Designing an antibody against the sulfur carrier ThiS

ThiS is a small bacterial protein that carries sulfur for thiamine biosynthesis. The site considered here combines strands rich in alanine, valine and leucine with an acidic loop and a short helix.

The target sequence: MSFDVATGTIAVRVNGEAREVPAGSTVADLARILDLPDAGVAIAVDDDVVPAARWAKVSLRADAQVDVLTAVQGG

The starting antibody Fv, heavy and light variable domains: VH: QVQLVQSEAEVKKPGSSVKVSCKASGGTSDNYEISWVRQAPGQGLEWMGGIISDSGIGNYAQKFQGRVTITADKSTSTAYMELSSLRSEDTAVYYCARRDFNYYDERSRSFQYWGQGTLVTVSS VL: DIQMTQSPSSLSASVGDRVTITCRASQSIKRRLNWYQQKPGKAPKLLIYAASNLESGVPSRFSGSGSGTDFTLTISSLQPEDFATYYCQQFSRLRPTFGQGTKVEIK

Structure prediction before any mutation:
């Protein structure tokens, strides 16, 4: 029930822009930090799409390239 | 393993649309991208866009934004590319290509499987 | 988008020759560079991924090297089945681009 939080931060890039997140953050943690909607979102780490079911299981490394895609109407 | 089979060649008039299909068989992954790559006669390869299987989200090259629609039907394991407002310069072989996502595998950033190509001829 | 420039655009070589093809990216792509082989009337075939890793079933006479902006595909001893067009291709931000291709012809 209590969480052990790693100290310090790591830098990642989200859609080309640098962002600091807590060391040990998962893709799910990043989605929460970015306040992303529950549906209509895909997240890739280093051009490898992480399915939503695995977001909580995939840890971010320093210098990860994260791309967030959202649904586009009228494509 | 994975085989991609595309629909047959088509001849179209300028201003019309074409919809090319790409049926997949033999794969075990349910997390992949189907991309479309075209090749005009005597020319190189040009990425048009792709669709992510898990989310159904499309990602398009800027050149084709607004003219191309990429969709998928999971029940038939078939992806589709529709290109509208055809012009003579759209005459090309259209390939579907697939990459399977697999954590920590650099191969995931490559097109591992290709369809046989579909020739679309736009004649004025 | 990242531009990929291949050199040469074509070359003639004999069976047994060592062939070298280069590819330059307009900005650093680290090792996110693939090589494809395409024969006339056929779909491209993946040869090398991540700059230097051979795809399964690709003969060991093919090798790739480089990182950053400059990459090389080498065929150590050209065989008759290697006469084809070769394309480099990068992935960055989910938006791949291809080089113009290098046609390897029999001399």
């Amino acid at each position: 029930m209590s969480f052990d939080v790693a100290t310090g931060t790591i830098a990642v890039r989200v859609n080309g822009e640098a962002r600091e997140v807590p060391a040990g953050s998962t893709v799910a943690d990043l989605a929460r930090i970015l306040d992303l909607p529950d549906a209509g979102v895909a997240i890739a780490v280093d051009d490898d799409v992480v399915p939503a079911a695995r977001w909580a299981k995939v840890s971010l490394r320093a210098d990860a390239q994260v791309d967030v895609l959202t649904a586009v109407q009228g494509g | 393993q994975v085989q991609l089979v595309q629909s047959e060649a088509e001849v179209k008039k300028p201003g019309s649309s074409v919809k090319v299909s790409c049926k997949a068989s033999g794969g075990t992954s349910d997390n992949y991208e189907i991309s479309w790559v075209r090749q005009a006669p005597g020319q190189g390869l040009e990425w048009m866009g792709g669709i992510i299987s898990d989310s159904g989200i499309g990602n398009y090259a800027q050149k084709f934004q607004g003219r191309v629609t990429i969709t998928a039907d999971k029940s038939t394991s078939t992806a589709y590319m529709e290109l509208s407002s055809l012009r003579s310069e759209d005459t090309a072989v259209y390939y579907c290509a697939r990459r399977d996502f697999n954590y920590y595998d650099e191969r995931s950033r490559s097109f591992q499987y290709w369809g046989q190509g579909t020739l679309v001829t736009v004649s004025s | 988008d990242i531009q990929m420039t291949q050199s040469p655009s074509s070359l003639s070589a004999s069976v047994g020759d060592r062939v070298t093809i280069t590819c330059r990216a307009s900005q650093s792509i680290k090792r996110r560079l693939n090589w494809y082989q395409q024969k006339p009337g056929k779909a491209p075939k993946l040869l090398i991924y991540a700059a230097s890793n051979l795809e399964s079933g690709v003969p060991s006479r093919f090798s790739g090297s480089g990182s950053g902006t400059d990459f090389t595909l080498t065929i150590s001893s050209l065989q008759p089945e290697d006469f084809a067009t070769y394309y480099c291709q990068q992935f960055s931000r989910l938006r791949p681009t291809f080089g113009q291709g290098t046609k390897v012809e029999i001399k």

Numbering is sequential along each chain, not by an antibody scheme. All complexes here are modeled, and all binding outcomes are predictions rather than measurements. Each step alters the template, meaning the best design so far, and is compared with it.

We begin with heavy-chain I57Y/F101R. Ile57, in CDR-H2, lies against target Gly40, Val41, Ala42, Leu69 and Thr70, while Phe101, in CDR-H3, meets target Asp48 and Val49. Is this variant predicted to strengthen or weaken binding? Result: predicted to weaken it greatly. No reliable bound arrangement emerges. Tyrosine may crowd the strands, or arginine may bring charge too near Val49; the pair cannot be separated.

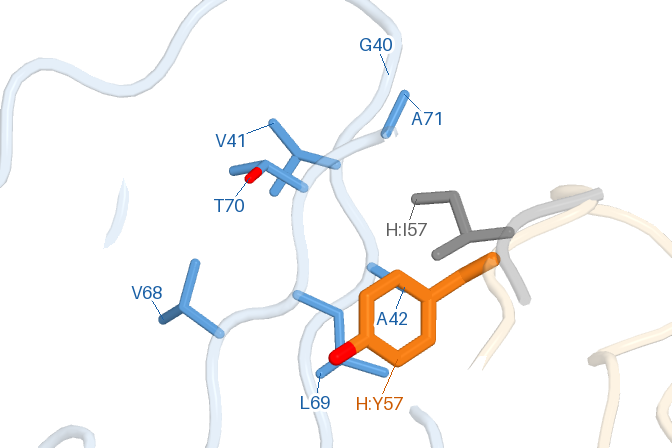
Heavy-chain I57Y overlaid on the template's pose near target Ala42 and Leu69, with the old side chain gray, the new one orange and target residues blue. Throughout, dashed lines are the polar contacts of just the one model drawn; the description keeps to bonds found in a majority of the models.

Consider light-chain R32K/L94K. Arg32, in CDR-L1, forms salt bridges with target Asp46 and Asp47. Leu94, in CDR-L3, contacts target Ala44, Asp47 and Leu69, its backbone hydrogen-bonding to Asp47. Is this an upgrade? Result: no, a large predicted downgrade. The model cannot place the antibody with confidence. Position 32 keeps its charge, so suspicion falls more on putting lysine against greasy Ala44 and Leu69.

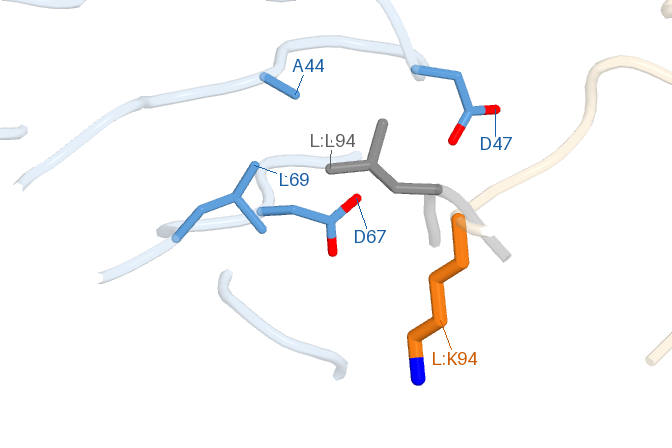
Light-chain L94K near target Ala44, Asp47, Asp67 and Leu69.

Now take heavy-chain N31Y/I57V. Asn31, in CDR-H1, touches target Pro51 and hydrogen-bonds to the backbone of Val49; Ile57 covers the strand patch. Is binding impaired? Result: not at all; it is predicted to be enhanced, and this becomes the template. Tyr31 gives up the hydrogen bond but rests on Pro51, and Val57 keeps all of isoleucine's partners. Heavy-chain Asn59 reaches target Leu69, and heavy-chain Arg109 pairs with Asp48. Aromatic rings sit well on proline and valine may fit more comfortably, so either could contribute.

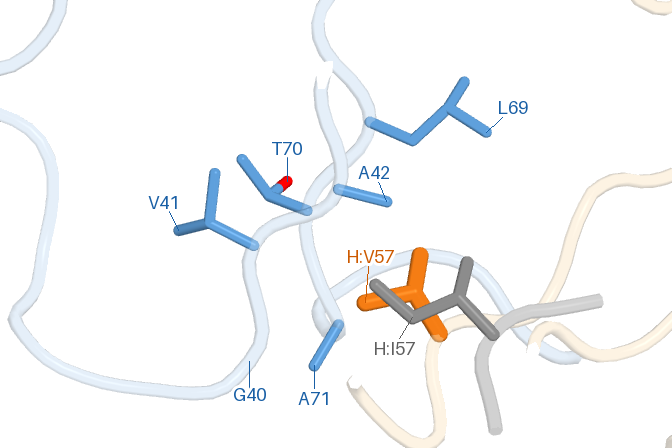
Heavy-chain I57V beside target Gly40, Val41, Ala42, Leu69 and Thr70.

Heavy-chain F101G removes the ring that now contacts just target Val49. Should binding strengthen or weaken? Result: it is predicted to weaken sharply, with no dependable complex. This lone replacement suggests that Val49 needs hydrophobic cover, although glycine may also loosen CDR-H3.

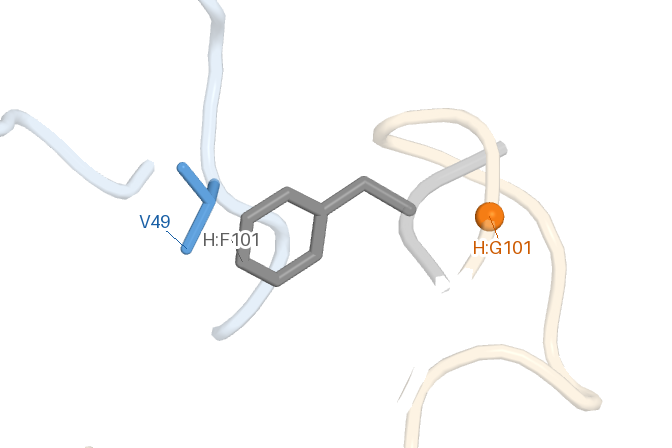
Heavy-chain F101G near target Val49, overlaid on the template's pose.

Light-chain F91S changes a CDR-L3 residue that only grazes target Asp47. Is it an upgrade? Result: no, a severe downgrade in the prediction, leaving the binding position uncertain. Target contacts do not explain this. Perhaps the ring supports the antibody's own loops.

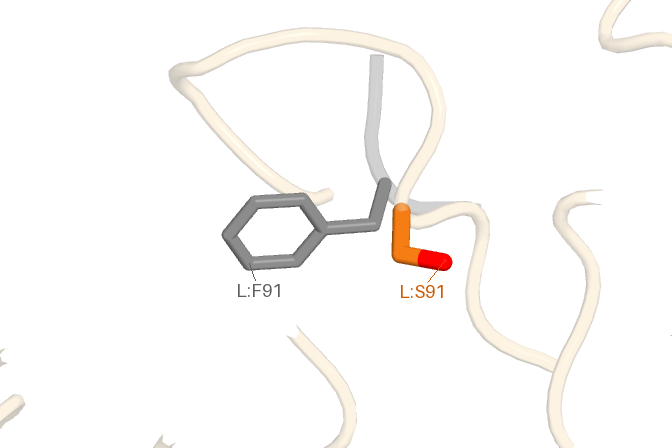
Light-chain F91S overlaid on the template's pose, with no target residue near enough to draw.

In heavy-chain Y31N/R109Y, Tyr31 starts on target Pro51. Arg109, in CDR-H3, hydrogen-bonds to the backbone of target Asp46, touches Asp47 and forms a salt bridge with Asp48. Is binding impaired? Result: no, predicted binding is about preserved, and the template stays. Asn31 only brushes Pro51, while Tyr109 lies against Asp47 and Asp48 and hydrogen-bonds to the latter. A neutral donor can apparently stand in for the charge, though opposing effects may be cancelling.

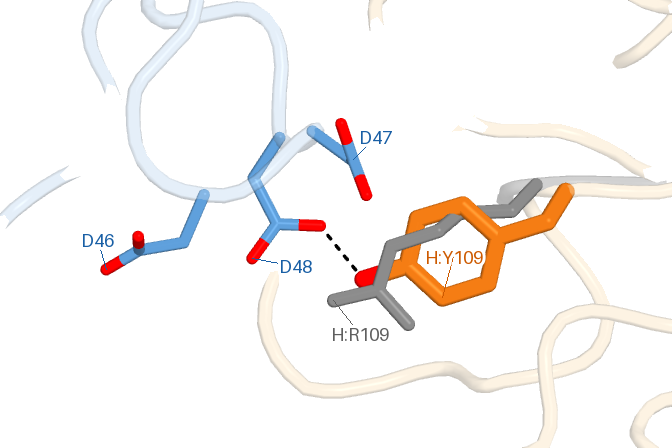
Heavy-chain R109Y beside target Asp46, Asp47 and Asp48.

Next is heavy-chain Y31I/Y103W. Tyr31 contacts target Pro51, and Tyr103, in CDR-H3, contacts target Val58. Will the model favor stronger or weaker binding? Result: predicted binding is far weaker, and no convincing complex forms. Since position 31 has tolerated asparagine, an oversized tryptophan at 103 is a plausible culprit, but branched isoleucine is not cleared.

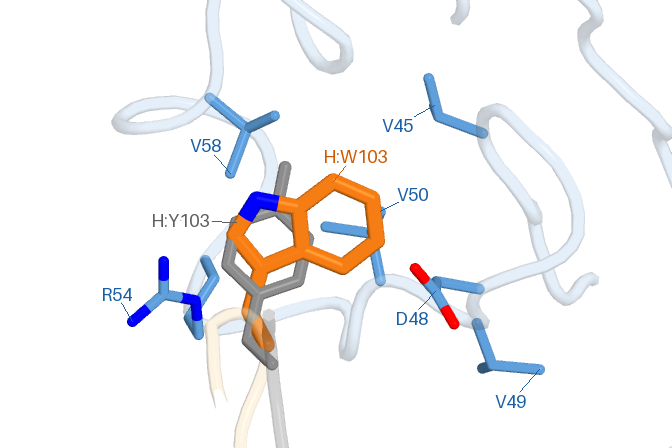
Heavy-chain Y103W near target Asp48, Val50, Arg54 and Val58.

Heavy-chain S55A removes a hydroxyl from CDR-H2, where serine skims target Gly40, Val41 and Ala42. Is this an upgrade? Result: yes, a predicted upgrade, and the new template. Ala55 settles against Ala42, while heavy-chain Arg109 loses its packing on target Asp47. The single replacement earns the credit, probably because a methyl suits this nonpolar surface better than a hydroxyl.

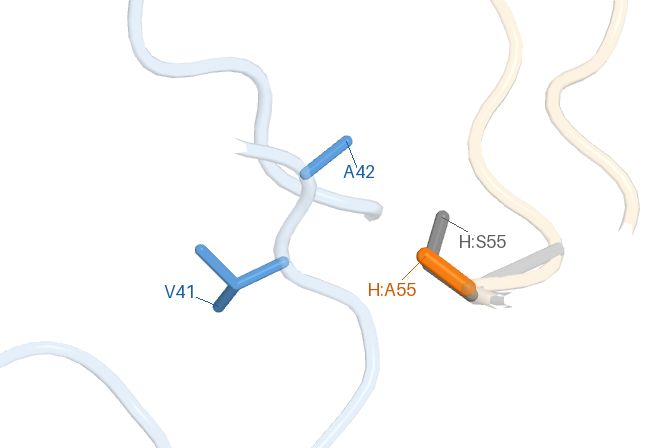
Heavy-chain S55A beside target Val41 and Ala42.

Now combine heavy-chain D54E/Y103S with light-chain L94N. Asp54 currently hydrogen-bonds to the backbone of target Ala52, Tyr103 leans on target Arg54, and Leu94 covers target Ala44 and Leu69. Is binding impaired? Result: yes, it is predicted to be impaired. Glu54 and Ser103 hold no lasting contact, and Asn94 only grazes Asp47 and Leu69. Heavy-chain Tyr60 finds target Val72 and heavy-chain Tyr104 engages target Arg54, but these gains seem insufficient to offset the losses.

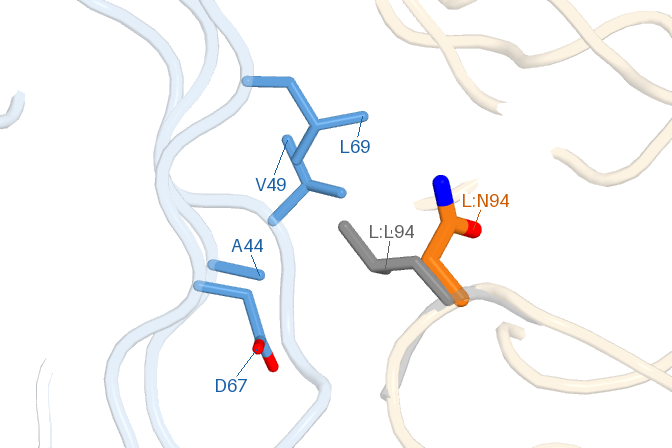
Light-chain L94N near target Ala44, Val49, Asp67 and Leu69.

Heavy-chain A55G/R109G strips the methyl from against target Ala42 and removes arginine's links to the Asp46 backbone and Asp48. Does binding strengthen or weaken? Result: it is predicted to weaken greatly, with no trustworthy placement. Unlike tyrosine at 109, glycine offers the acidic loop no side chain, and both loops may become more flexible.

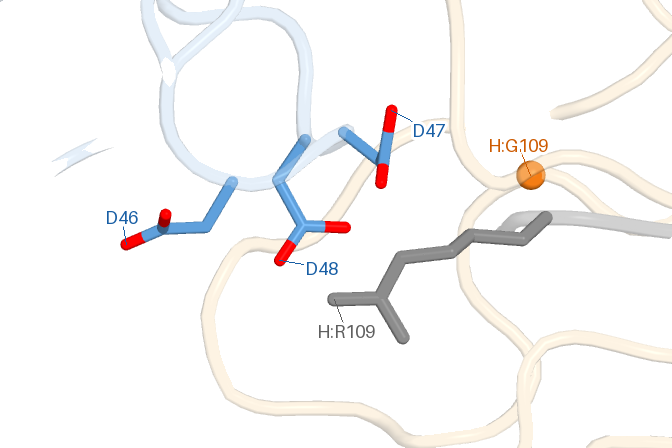
Heavy-chain R109G beside target Asp46, Asp47 and Asp48.

With heavy-chain D54L/V57Y, we change the residue bonded to the target Ala52 backbone and the one covering target Gly40, Val41, Leu69 and Thr70. Is that an upgrade? Result: no, a large predicted downgrade, without a settled complex. Leucine's side chain cannot hydrogen-bond, and tyrosine at 57 again accompanies a collapse, which hints at limited room there.

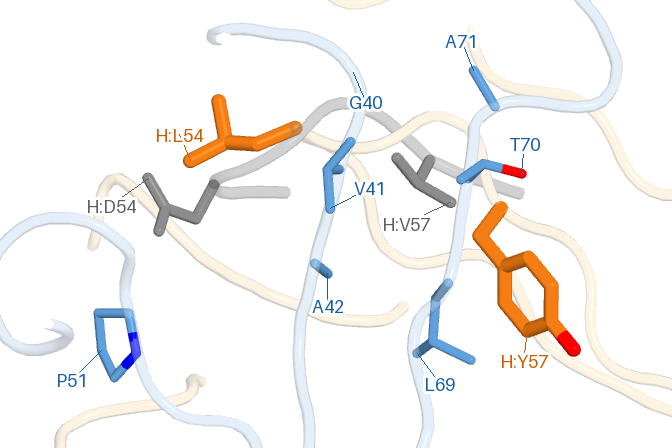
Heavy-chain D54L/V57Y near target Gly40, Ala42, Pro51, Leu69 and Thr70.

Consider heavy-chain Y104G with light-chain K30R/R32I. Tyr104 only brushes target Asp48 and Arg54, and Lys30 has no stable partner. Arg32 hydrogen-bonds to the target Asp46 backbone and forms a salt bridge with Asp47. Is binding impaired? Result: not at all; the prediction is enhanced binding, and the variant becomes the template. Arg30 takes over both polar interactions, Ile32 lies against Asp47, and the Gly104 backbone hydrogen-bonds to Asp48. Heavy-chain Tyr103 gains target Val50, while heavy-chain Arg109 loses its salt bridge. Relocating the arginine and letting CDR-H3 approach more closely may both help.

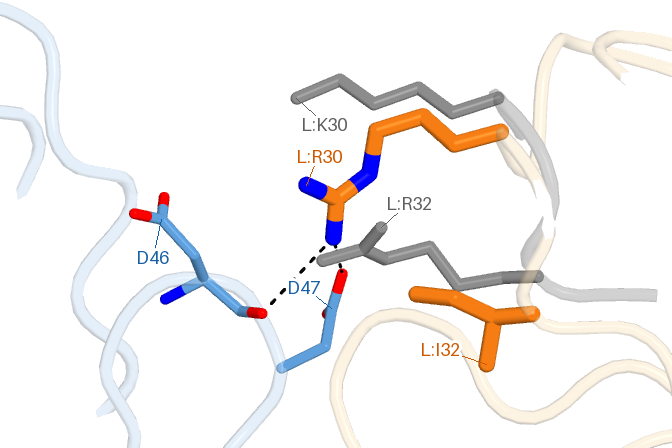
Light-chain K30R/R32I beside target Asp46 and Asp47.

Next, heavy-chain Y103D joins light-chain S92Q/L94N. Tyr103 now contacts target Asp48, Val50 and Val58, Ser92 skims Asp47, and Leu94 covers Ala44 and Leu69. Stronger binding or weaker? Result: predicted to be much weaker. Asp103 forms a salt bridge with target Arg54 but abandons the valines, while Gln92 and Asn94 make only glancing contacts. The new charge pair apparently cannot repay the hydrophobic packing lost at 103 and 94.

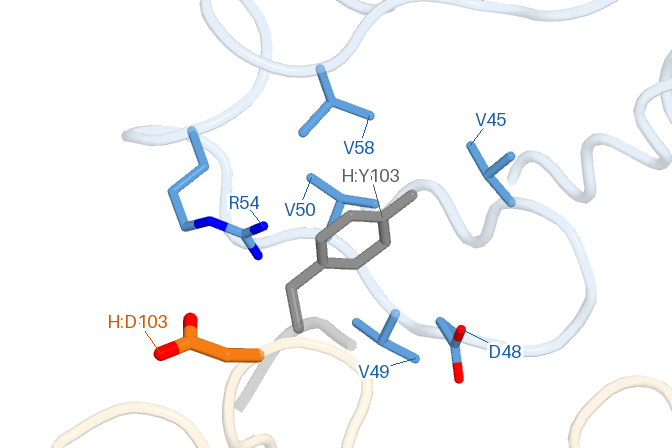
Heavy-chain Y103D near target Asp48, Val50, Arg54 and Val58.

Heavy-chain V57K/N59Y alters Val57, on target Gly40, Val41, Leu69 and Thr70, and Asn59, also on Leu69. Is it an upgrade? Result: no, a steep predicted downgrade, and the model finds no secure fit. A long, charged lysine probably suits this largely nonpolar patch poorly, and tyrosine could add crowding.

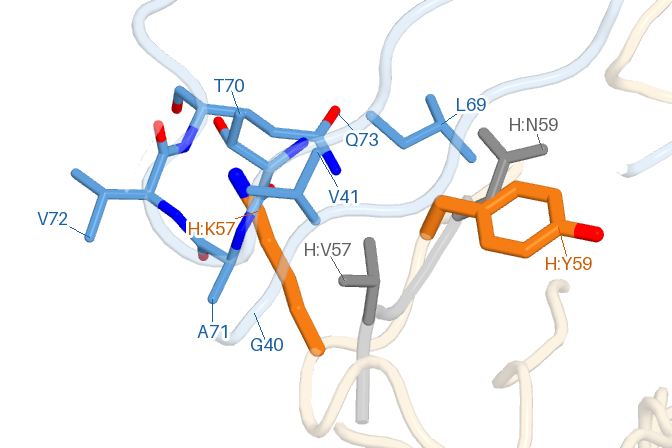
Heavy-chain V57K/N59Y overlaid on the template's pose near target Val41, Leu69, Thr70 and Val72.

Heavy-chain Y31W/Y103A enlarges the ring on target Pro51 and removes the one against target Asp48, Val50 and Val58. Is binding impaired? Result: yes, heavily, by the prediction. Trp31 keeps Pro51 and adds Ala52, but Ala103 makes no sustained contact. Uncovering the valines is the likelier cause, though the replacements are not separated.

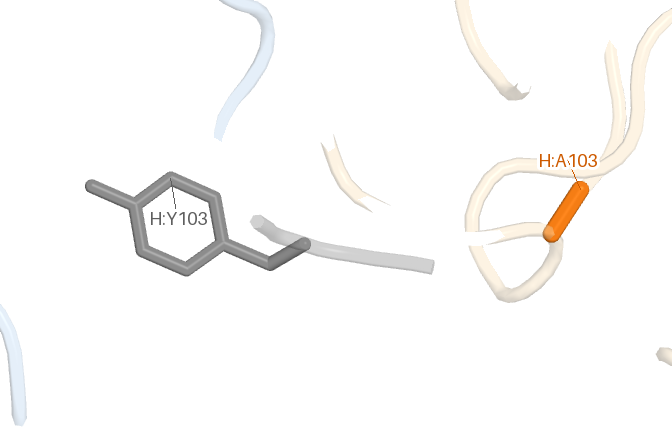
Heavy-chain Y103A with the old binder overlaid on the new pose and no target residue near enough to draw.

Now pair heavy-chain F101I with light-chain S92F. Phe101 contacts target Val49, and Ser92 grazes target Asp47. Is this predicted to strengthen or weaken binding? Result: predicted to strengthen it, so both replacements are kept. Ile101 reaches Pro51 as well as Val49, while Phe92 still only brushes Asp47. Heavy-chain Ile52 moves from target Ala42 to Val49, heavy-chain Val57 regains Ala42, and heavy-chain Ala55 loses its packing. A snugger hydrophobic fit at 101 is plausible, but Phe92 may contribute indirectly.

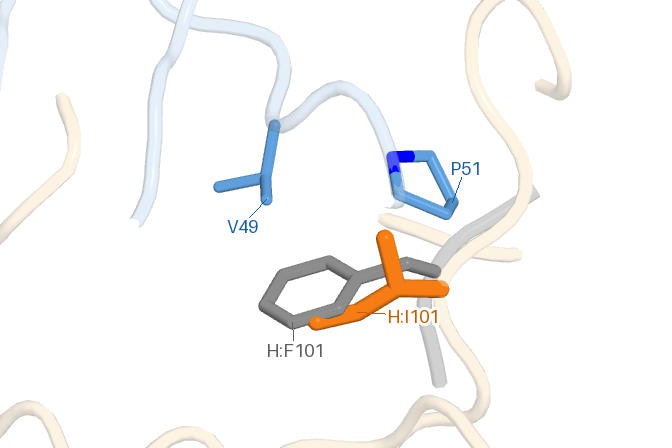
Heavy-chain F101I beside target Val49 and Pro51.

This variant is the best overall, predicted to bind far better than the start, with a confidently modeled interface. It carries heavy-chain N31Y/S55A/I57V/F101I/Y104G and light-chain K30R/R32I/S92F.

The final sequence: VH: QVQLVQSEAEVKKPGSSVKVSCKASGGTSDYYEISWVRQAPGQGLEWMGGIISDAGVGNYAQKFQGRVTITADKSTSTAYMELSSLRSEDTAVYYCARRDINYGDERSRSFQYWGQGTLVTVSS VL: DIQMTQSPSSLSASVGDRVTITCRASQSIRRILNWYQQKPGKAPKLLIYAASNLESGVPSRFSGSGSGTDFTLTISSLQPEDFATYYCQQFFRLRPTFGQGTKVEIK

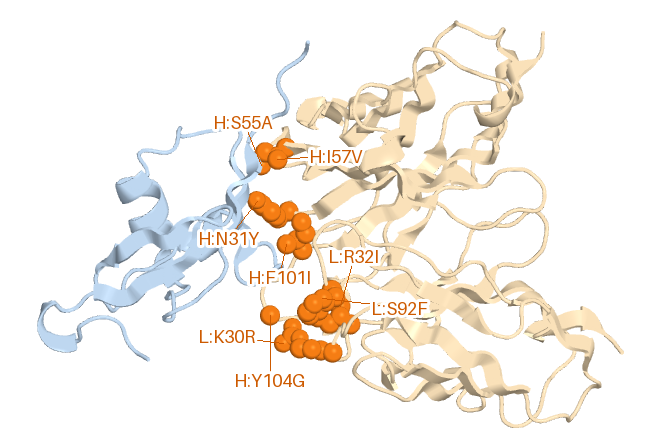
The whole final complex, with the target pale blue, the binder pale orange and side chains that differ from the start as orange spheres.

What does ThiS want from a binder? The predictions favor fitted hydrophobic cover on either side of its acidic loop. On the strands, they favor compact heavy-chain Val57 over target Gly40 to Ala42, Leu69 and Thr70, with light-chain Leu94 on Ala44 and Leu69. Beyond the loop, they favor heavy-chain Ile52 and Ile101 on target Val49, Tyr31 and Ile101 on Pro51, and Tyr103 across Val45, Val50 and Val58.

At the acidic loop, they favor hydrogen-bond donors and positive charge. Light-chain Arg93 pairs with target Asp47, heavy-chain Arg109 bonds to that residue's backbone, and the heavy-chain Gly104 backbone bonds to Asp48. Heavy-chain Ala55 and light-chain Arg30 arrive in favorable steps, although neither is a prominent contact in the final model.

The clearest warnings, from single replacements, are against heavy-chain Gly101 and light-chain Ser91. With less certainty, because other replacements came along, the predictions disfavor bulk or charge at heavy-chain 57, exchanging heavy-chain Tyr103 or Asp54, glycine at heavy-chain 55 and 109, and polar side chains at light-chain 94.